Interviewer: The target is a toxin from Phaeobacter, possibly just one domain of it, and the binder is a nanobody.

Target sequence: MGQPDPLSLYLTPKAQSDLEEVWLYSVRTWGREQADLYLDTLEQVFETLCYLPELAREYTEISPAVRMHQTGQHVVIYQAQADHLAVIRILGVRQNWRGVIRALDA

Starting nanobody: EVQLQASGGGFVQPGGSLRLSCAASGYTFSIYSMGWFRQAPGKEREFVSAISRSRSGDTYYADSVKGRFTISRDNSKNTVYLQMNSLRAEDTATYYCAPLFIRSGRILPVGIDYWGQGTQVTVSS

Modelled complex:
């Protein structure tokens, strides 16, 4: 079965830092084995979004608009670019993510 | 800033061996899978080999190199290696390393700018 080519993945420097923080927190909270399993889950989300970049609707209260996909305990904030999926931030669902994404508009 | 320094290339006769190294910095090496890709002149970059970030360290190889190339990693040195044996003329290319994710047998490179300069491998009699 033919599938469309997925977008390439790009994690911004801040998203890379977010991913590291998620992993470190997860190690401290659940131990290394469970943290690695959770990281696998996030990697699956990234792949899914690369195949289906418009899965989440745009949040247009900022410019440029971002899309937000909730998975588990985190929200993946991303943009679909012409040739790649840009992961902007990875934030906790209980974080003040609205305040964080408004800061992106600066 | 992510930096990838591939080295160990050179000229070798068919049937010979080379060992490539890739030193990585500017990110947490252990949370990414790592891979090798190659590009011959006039061709698109193609997948060569990958090694998982998981404790099992599962390895993956393109069919064209399976049985001849061995990938390994040393997280303490932030380095991935590619042992290339039984080299053939068609292995001639610039070899690049990159962080990536591996999902369901699919390779997903992390960041489109992480390719570095690579290292040249030339197999010629």
């Amino acid at each position: 079965m033919g599938q469309p080519d997925p977008l390439s993945l790009y994690l911004t420097p801040k998203a890379q830092s977010d991913l590291e923080e998620v992993w470190l927190y997860s190690v401290r909270t659940w131990g290394r084995e469970q943290a690695d399993l959770y990281l696998d889950t996030l990697e699956q989300v990234f792949e899914t979004l690369c195949y289906l970049p418009e899965l989440a609707r745009e949040y247009t209260e900022i410019s440029p608009a971002v899309r937000m996909h909730q998975t588990g305990q985190h929200v993946v904030i991303y943009q679909a670019q012409a040739d790649h999926l840009a992961v902007i931030r990875i934030l906790g669902v209980r974080q003040n993510w609205r305040g964080v994404i408004r800061a992106l508009d600066a | 800033e992510v930096q990838l320094q591939a080295s160990g290339g050179g000229f070798v006769q068919p049937g010979g061996s080379l060992r490539l190294s890739c030193a990585a910095s500017g990110y947490t090496f252990s949370i990414y899978s790592m891979g090798w890709f190659r590009q011959a002149p006039g061709k698109e970059r193609e997948f060569v080999s990958a090694i998982s970030r998981s404790r099992s360290g599962d390895t993956y190889y393109a069919d064209s190199v399976k049985g001849r190339f061995t990938i390994s990693r040393d997280n303490s040195k932030n380095t991935v290696y590619l042992q290339m044996n039984s080299l053939r003329a068609e292995d001639t290319a610039t070899y690049y390393c990159a962080p990536l994710f591996i999902r369901s047998g699919r390779i997903l490179p992390v960041g489109i700018d992480y390719w570095g300069q690579g290292t040249q491998v030339t197999v010629s009699s």

What is the site like?

Designer: It is a helical face with a strand alongside. Numbering each chain sequentially, the target offers hydrophobic Leu9, Leu11, Leu19, Trp23, Leu39 and Phe46, together with acidic Glu20, Asp36, Asp40, Glu43 and Glu47. The nanobody's CDR1 loop lies by target Trp23, CDR2 by Asp40, and CDR3 runs from Glu43 to the strand. All structures and binding effects here are computed rather than measured, and may be mistaken.

Interviewer: Label the binder replacement p.Ile31Asn as gain, loss or neutral.

Designer: A large predicted loss. In CDR1, Ile31 rests against target Leu19, Glu20 and Trp23. The mutant cannot be placed reliably, so its contacts are unknown, but a polar amide probably suits this largely oily patch poorly.

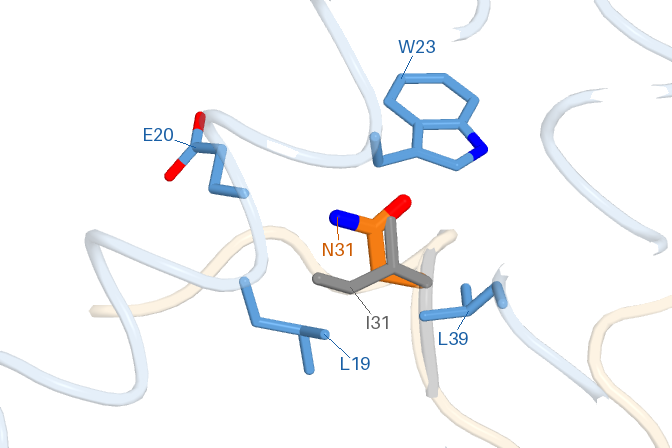
The p.Ile31Asn mutant is laid onto the earlier pose by target Leu19, Glu20, Trp23 and Leu39, with the old side chain gray, the new orange and target residues blue. The close-ups each come from a single predicted structure, whose polar contacts are dashed; the text follows the consensus of the predictions, so the two can differ.

Interviewer: Any binding benefit from p.Arg103Thr?

Designer: Yes, a predicted benefit, and this becomes the running best. Either side chain at this CDR3 position lies against target Glu43, Gln44 and Glu47, but the hydrogen bond moves from Gln44 to Glu47. Binder Leu108 also reaches target Phe46. The altered fit may outweigh giving up a positive charge.

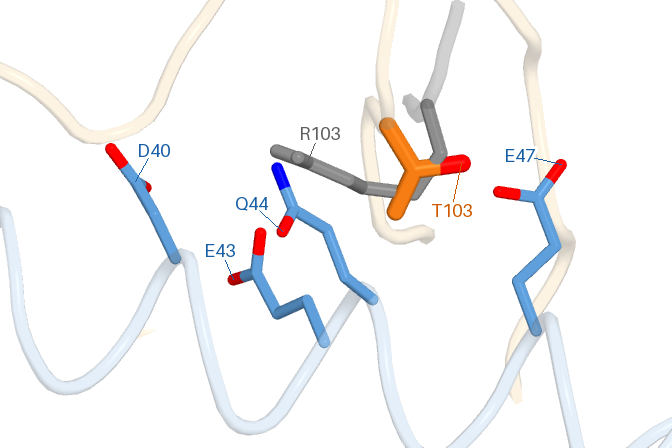
The p.Arg103Thr replacement is shown with target Asp40, Glu43, Gln44 and Glu47.

Interviewer: By your best estimate, does p.Ser30Arg strengthen, weaken or preserve binding?

Designer: Strengthens it, by this prediction, so it joins Thr103 in the running best. Ser30 in CDR1 has no lasting contact, whereas arginine lies against target Trp23. Covering that ring seems to be worth bringing a positive charge near target Arg32.

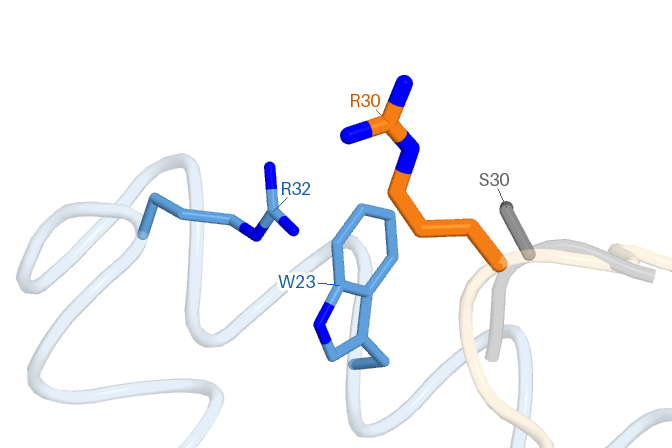
The p.Ser30Arg replacement is shown with target Trp23 and Arg32.

Interviewer: Does the mutant with p.Ile102Pro and p.Gly111Ala bind more tightly or more loosely than the running best?

Designer: Far more loosely, as modelled. Position 102 in CDR3 only grazes target Glu43 either way. Binder Gly111 makes backbone hydrogen bonds with target Leu9 and Leu11, and alanine keeps only the Leu9 bond. Binder Leu108 and Val110 lose hydrophobic contacts too. Either replacement could be distorting the loop.

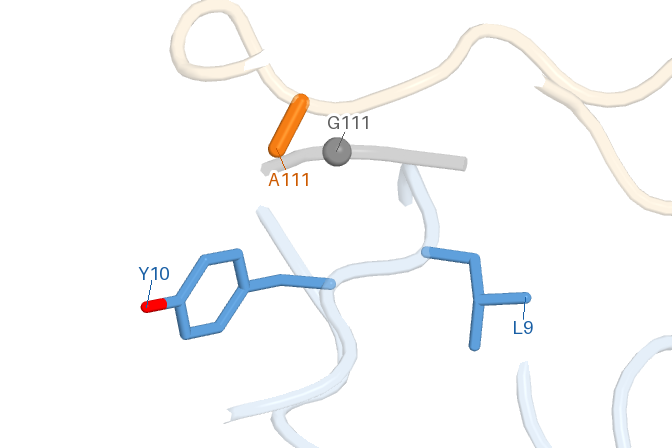
The p.Gly111Ala replacement is shown with target Leu9 and Tyr10.

Interviewer: Say the binder carries p.Arg55Gly and p.Leu108Tyr. Gain, loss or no real change?

Designer: A large computed loss. Glycine removes a CDR2 charge near target Arg32. In CDR3, tyrosine hydrogen-bonds to target Glu47 but gives up leucine's contacts with Leu9 and Phe46, and binder Gly111 loses its backbone pairing with the strand. That suggests a poor fit for tyrosine, though the two replacements cannot be separated.

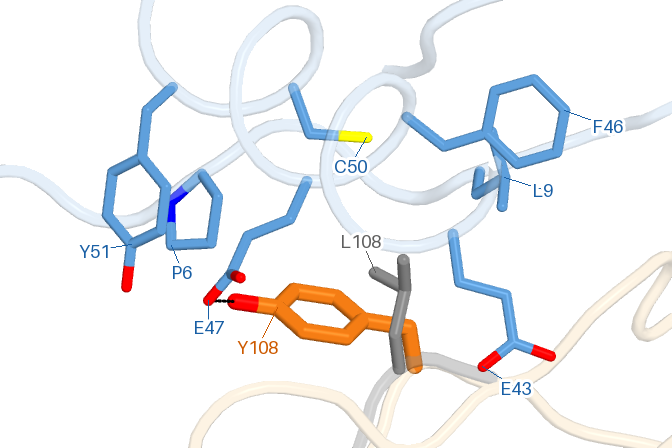
The p.Leu108Tyr replacement is shown with target residues including Leu9, Phe46 and Glu47.

Interviewer: Give me a call on p.Val110Pro: keep, cut or indifferent?

Designer: Cut; predicted binding worsens. Binder Val110 sits against target Leu11, while proline merely brushes Ser8 and Leu9. Binder Pro109 picks up target Pro6 and Ser8, but the backbone bond to Leu11 goes. Consecutive prolines may make CDR3 too stiff to follow the strand.

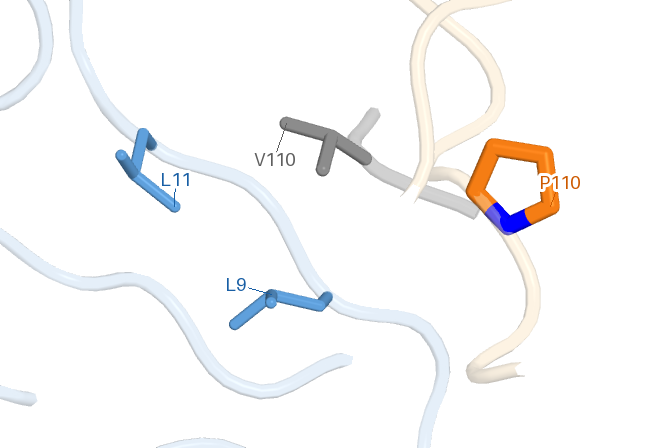
The p.Val110Pro replacement is shown with target Leu9 and Leu11.

Interviewer: How would you label p.Asp113Val: gain, loss or neutral?

Designer: Neutral in the prediction, so Asp113 stays. CDR3 loses a hydrogen bond to target Tyr10, while binder Val110 and Ile112 settle against target Leu9 and Gln16, respectively. These changes may offset each other.

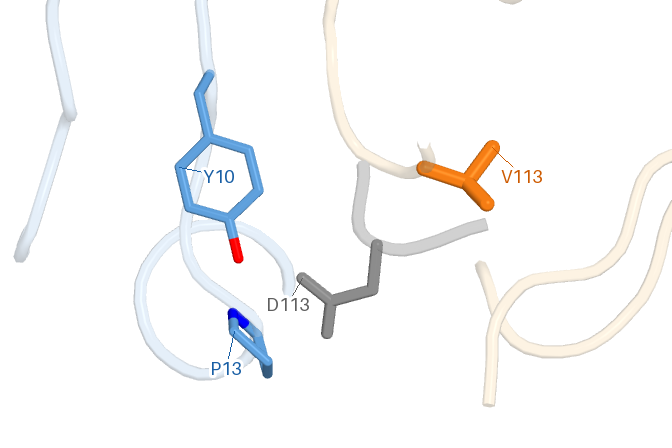
The p.Asp113Val replacement is shown with target Tyr10 and Pro13.

Interviewer: Does p.Tyr32Ser bring any binding benefit?

Designer: None. It is a major predicted liability. The CDR1 tyrosine touches target Leu19, whereas serine makes no stable contact. Binder Arg30 also leaves target Trp23, and binder Leu108 leaves target Phe46, so the ring may support the wider arrangement of the loops.

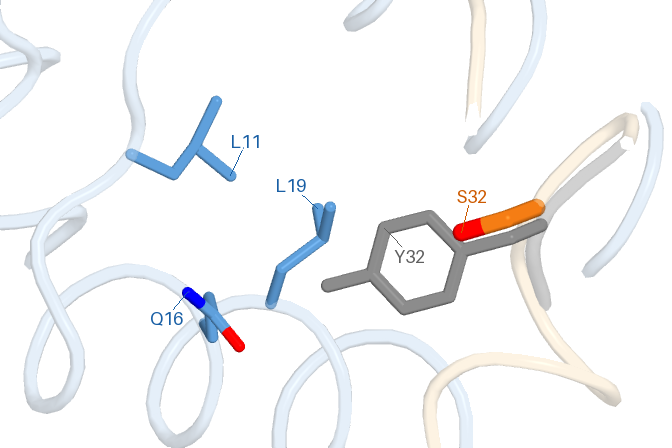
The p.Tyr32Ser replacement is shown with target Leu11, Gln16 and Leu19.

Interviewer: What is your estimate for p.Pro109Lys: stronger, weaker or preserved binding?

Designer: Weaker, by this prediction. Both residues only skim target Leu9, yet binder Gly111 loses its bond to target Leu11, and binder Asp113 its bond to target Tyr10. The effect probably comes through the shape of CDR3.

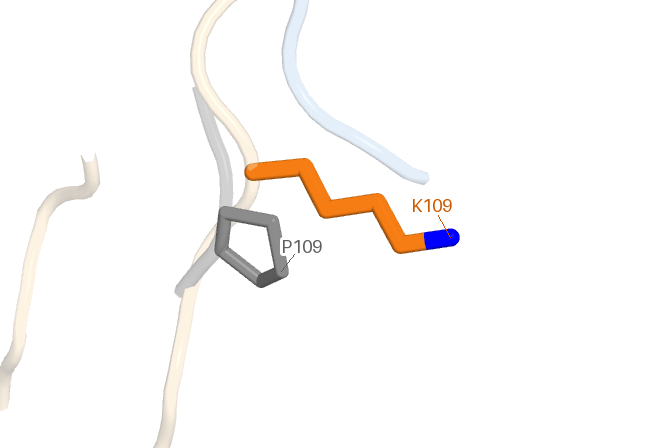
The p.Pro109Lys replacement is shown with no target residue close enough to draw.

Interviewer: Is the p.Gly111Ser mutant tighter or looser than the running best?

Designer: Looser, as computed. Like alanine, serine keeps the backbone bond to target Leu9 and loses the one to Leu11. The salt bridge from binder Arg106 to target Glu47 also goes. Glycine may allow a backbone shape that other residues adopt less easily.

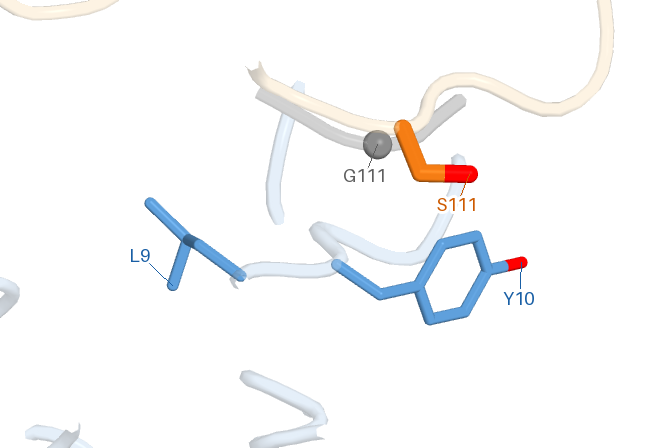
The p.Gly111Ser replacement is shown with target Leu9 and Tyr10.

Interviewer: Suppose p.Phe101Tyr goes in. Gain, loss or no real change?

Designer: A large predicted loss. Phe101 in CDR3 nestles among target Leu9, Leu19, Glu43 and Phe46. Tyrosine exchanges Phe46 for Leu11, while binder Val110 and Gly111 lose their hold on that leucine. The added hydroxyl is probably hard to accommodate in such hydrophobic surroundings.

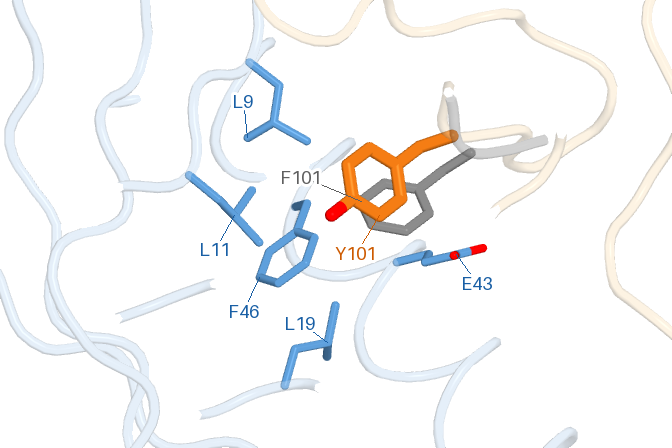
The p.Phe101Tyr replacement is shown with target Leu9, Leu11, Leu19, Glu43 and Phe46.

Interviewer: Keep, cut or indifferent for p.Thr103Ser with p.Ile112Tyr?

Designer: Cut; modelled binding worsens. Serine retains the hydrogen bond to target Glu47 but lacks threonine's contact with Glu43. Binder position 112 stays marginal, near target Tyr10, while CDR3's hydrogen bonds to Tyr10 and Leu11 disappear. The missing methyl, the bulkier ring or both could be responsible.

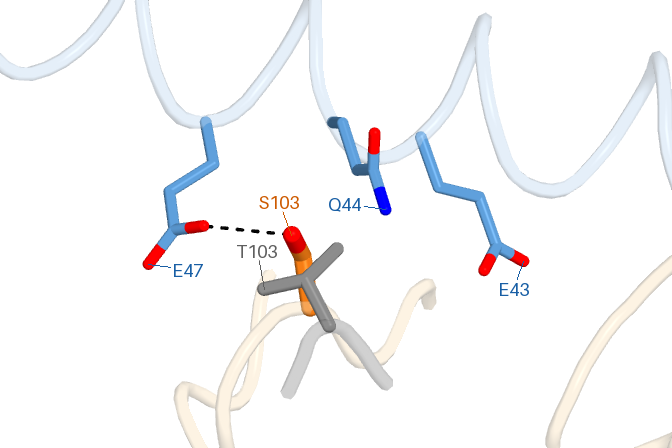
The p.Thr103Ser replacement is shown with target Glu43, Gln44 and Glu47.

Interviewer: Label p.Ile31Val with p.Ile102Tyr as gain, loss or neutral.

Designer: Loss, and a large one in the prediction. The shorter valine keeps target Glu20, Trp23 and Leu39 but no longer reaches Leu19. Binder position 102 still hardly meets target Glu43. These modest contact changes do not fully explain the drop, and neither replacement is isolated.

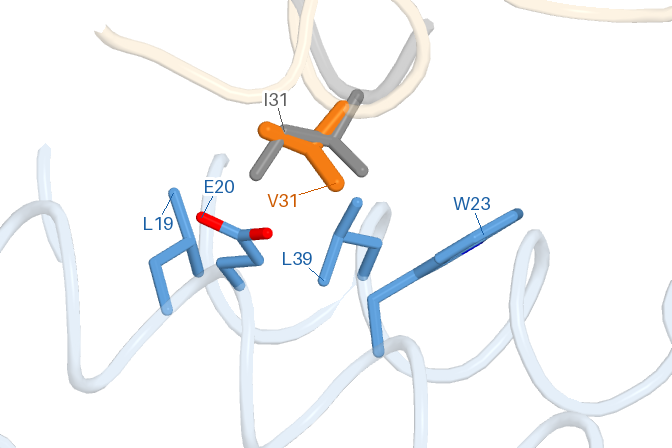
The p.Ile31Val replacement is shown with target Leu19, Glu20, Trp23 and Leu39.

Interviewer: Would you expect p.Gly111Ile to strengthen, weaken or preserve binding?

Designer: Weaken it, by this computed estimate. Isoleucine adds contact with target Ser8, Leu9 and Tyr10, but the backbone bond to Leu11 is lost again. Extra side-chain contact apparently cannot make up for the geometry glycine permits.

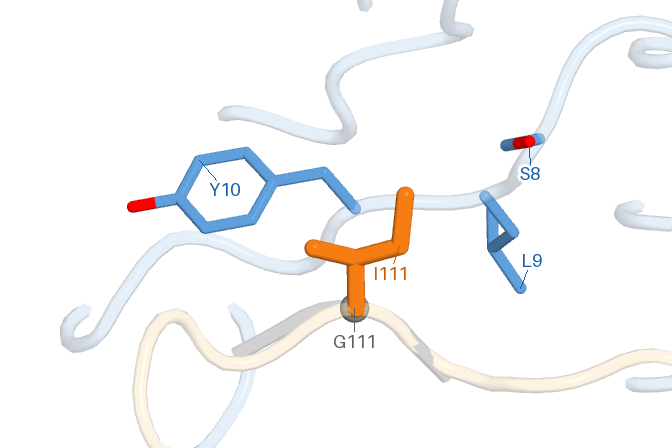
The p.Gly111Ile replacement is shown with target Ser8, Leu9 and Tyr10.

Interviewer: With p.Ile31Thr and p.Leu108Val, is binding tighter or looser than in the running best?

Designer: It is predicted to be looser. Threonine loses target Leu19 and only brushes Glu20, Trp23 and Leu39. Valine holds target Leu9 but falls short of Phe46 and Glu47. Both replacements shrink a hydrophobic side chain, and either may contribute.

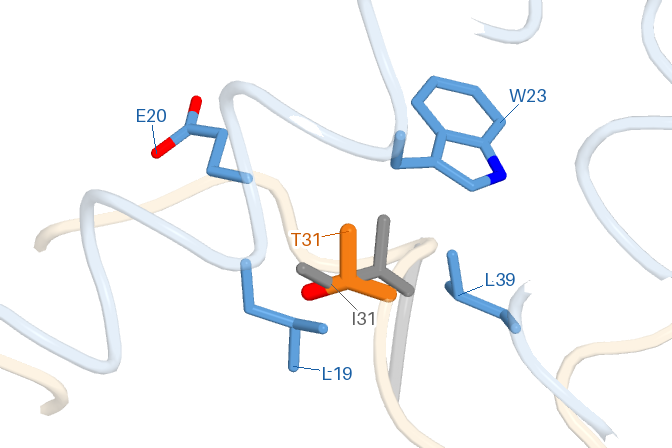
The p.Ile31Thr replacement is shown with target Leu19, Glu20, Trp23 and Leu39.

Interviewer: Say we put in p.Arg30Val. Gain, loss or no real change?

Designer: No real change is predicted, and Arg30 stays. Valine also lies against target Trp23, without placing a charge near Arg32. This suggests that covering the tryptophan matters more here than arginine's charge.

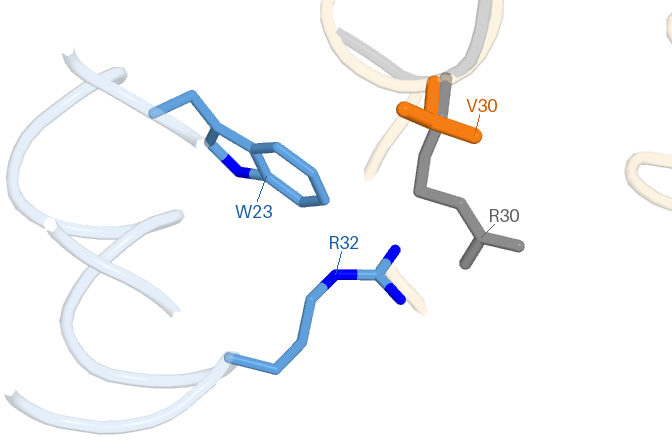
The p.Arg30Val replacement is shown with target Trp23 and Arg32.

Interviewer: Your call on p.Phe101Ile: keep, cut or indifferent?

Designer: Cut; expected binding worsens. Isoleucine retains target Leu9, Glu43 and Phe46 but misses Leu19, and binder Leu108 comes away from target Phe46. Being hydrophobic seems insufficient without the ring's reach.

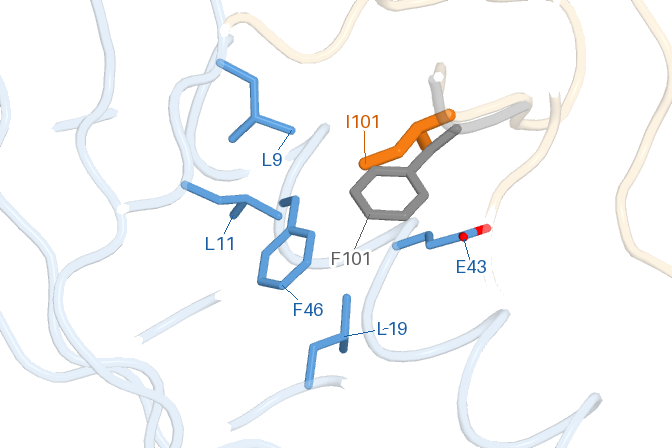
The p.Phe101Ile replacement is shown with target Leu9, Leu11, Leu19, Glu43 and Phe46.

Interviewer: Which label fits p.Phe101His: gain, loss or neutral?

Designer: A large modelled loss. Histidine gains a hydrogen bond to target Glu43 but also misses Leu19, and other binder contacts with target Trp23, Phe46 and Leu11 lapse. As with tyrosine, polarity appears costly in this pocket.

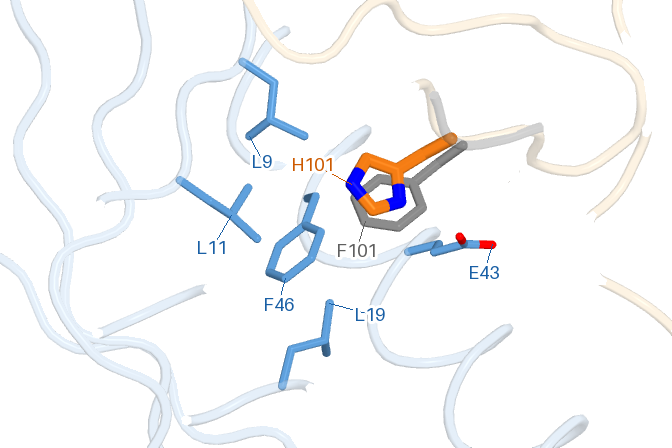
The p.Phe101His replacement is shown with target Leu9, Leu11, Leu19, Glu43 and Phe46.

Interviewer: Any binding benefit from p.Thr103Lys with p.Pro109Gly?

Designer: Yes, a predicted benefit, and both enter the running best. Lysine trades threonine's hydrogen bond with target Glu47 for one with the Asp40 backbone, and lies along Glu43, Gln44 and Glu47. Glycine, like proline, only grazes target Leu9, but binder Leu108 now pairs with that residue's backbone, and binder Ser104 bonds to target Glu47.

In exchange, salt bridges to target Asp36 and Glu47 go, as does binder Tyr32's contact with target Leu19. Lysine may suit the acidic helix while glycine lets the loop resettle, but neither can take the credit alone.

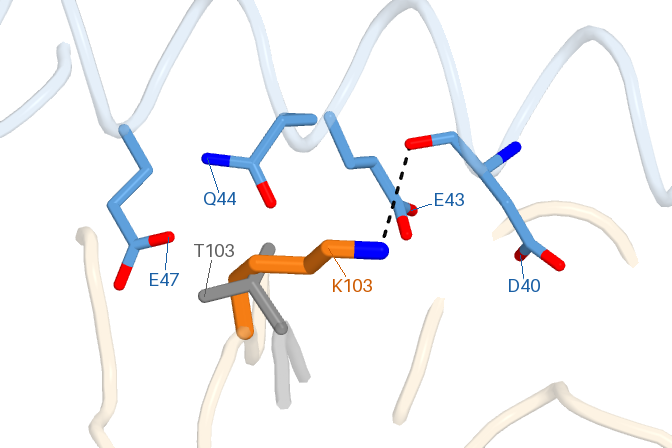
The p.Thr103Lys replacement is shown with target Asp40, Glu43, Gln44 and Glu47.

Interviewer: Which design is best overall?

Designer: The one carrying p.Ser30Arg, p.Arg103Lys and p.Pro109Gly relative to the start. It is predicted to bind far better than the starting nanobody, with a confidently modelled interface.

Its sequence: EVQLQASGGGFVQPGGSLRLSCAASGYTFRIYSMGWFRQAPGKEREFVSAISRSRSGDTYYADSVKGRFTISRDNSKNTVYLQMNSLRAEDTATYYCAPLFIKSGRILGVGIDYWGQGTQVTVSS

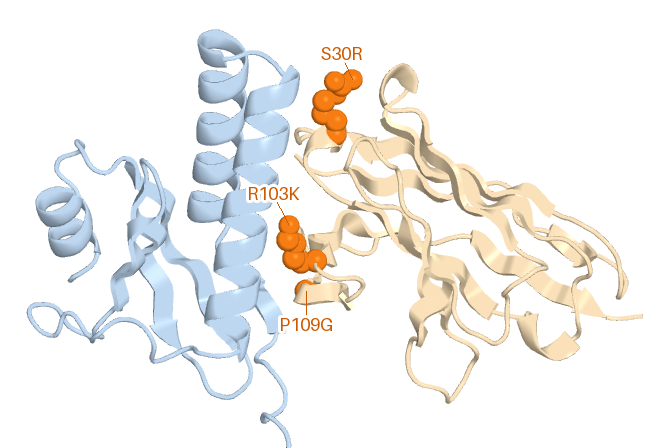
The whole final complex shows the target in pale blue and the binder in pale orange, with side chains that differ from the start as orange spheres.

Interviewer: What does this target want from a binder?

Designer: The predictions favor hydrophobic anchors of the proper reach: binder Ile31 against target Leu19, Trp23 and Leu39, binder Phe101 among target Leu9, Leu11 and Leu19, and probably binder Leu108 against target Leu9 and Phe46, although that position changes only in paired replacements. They also favor covering target Trp23 from position 30, with arginine or valine, and keeping binder Tyr32.

Along the acidic helix, the favored design uses binder Arg53 and Arg55 for salt bridges, and Lys103 and Ser104 for hydrogen bonds. Along the strand, it uses backbone pairing, with Gly109 supported only in combination with Lys103. Binder Gly111 outperforms every alternative tried, even though its backbone ends up bonding to target Gln16.

The predictions argue against making the anchors smaller or more polar, putting proline at binder position 110 or lysine at 109, and adding a side chain at 111. A new hydrogen bond or extra contact tends not to pay when it displaces the anchors or the strand pairing.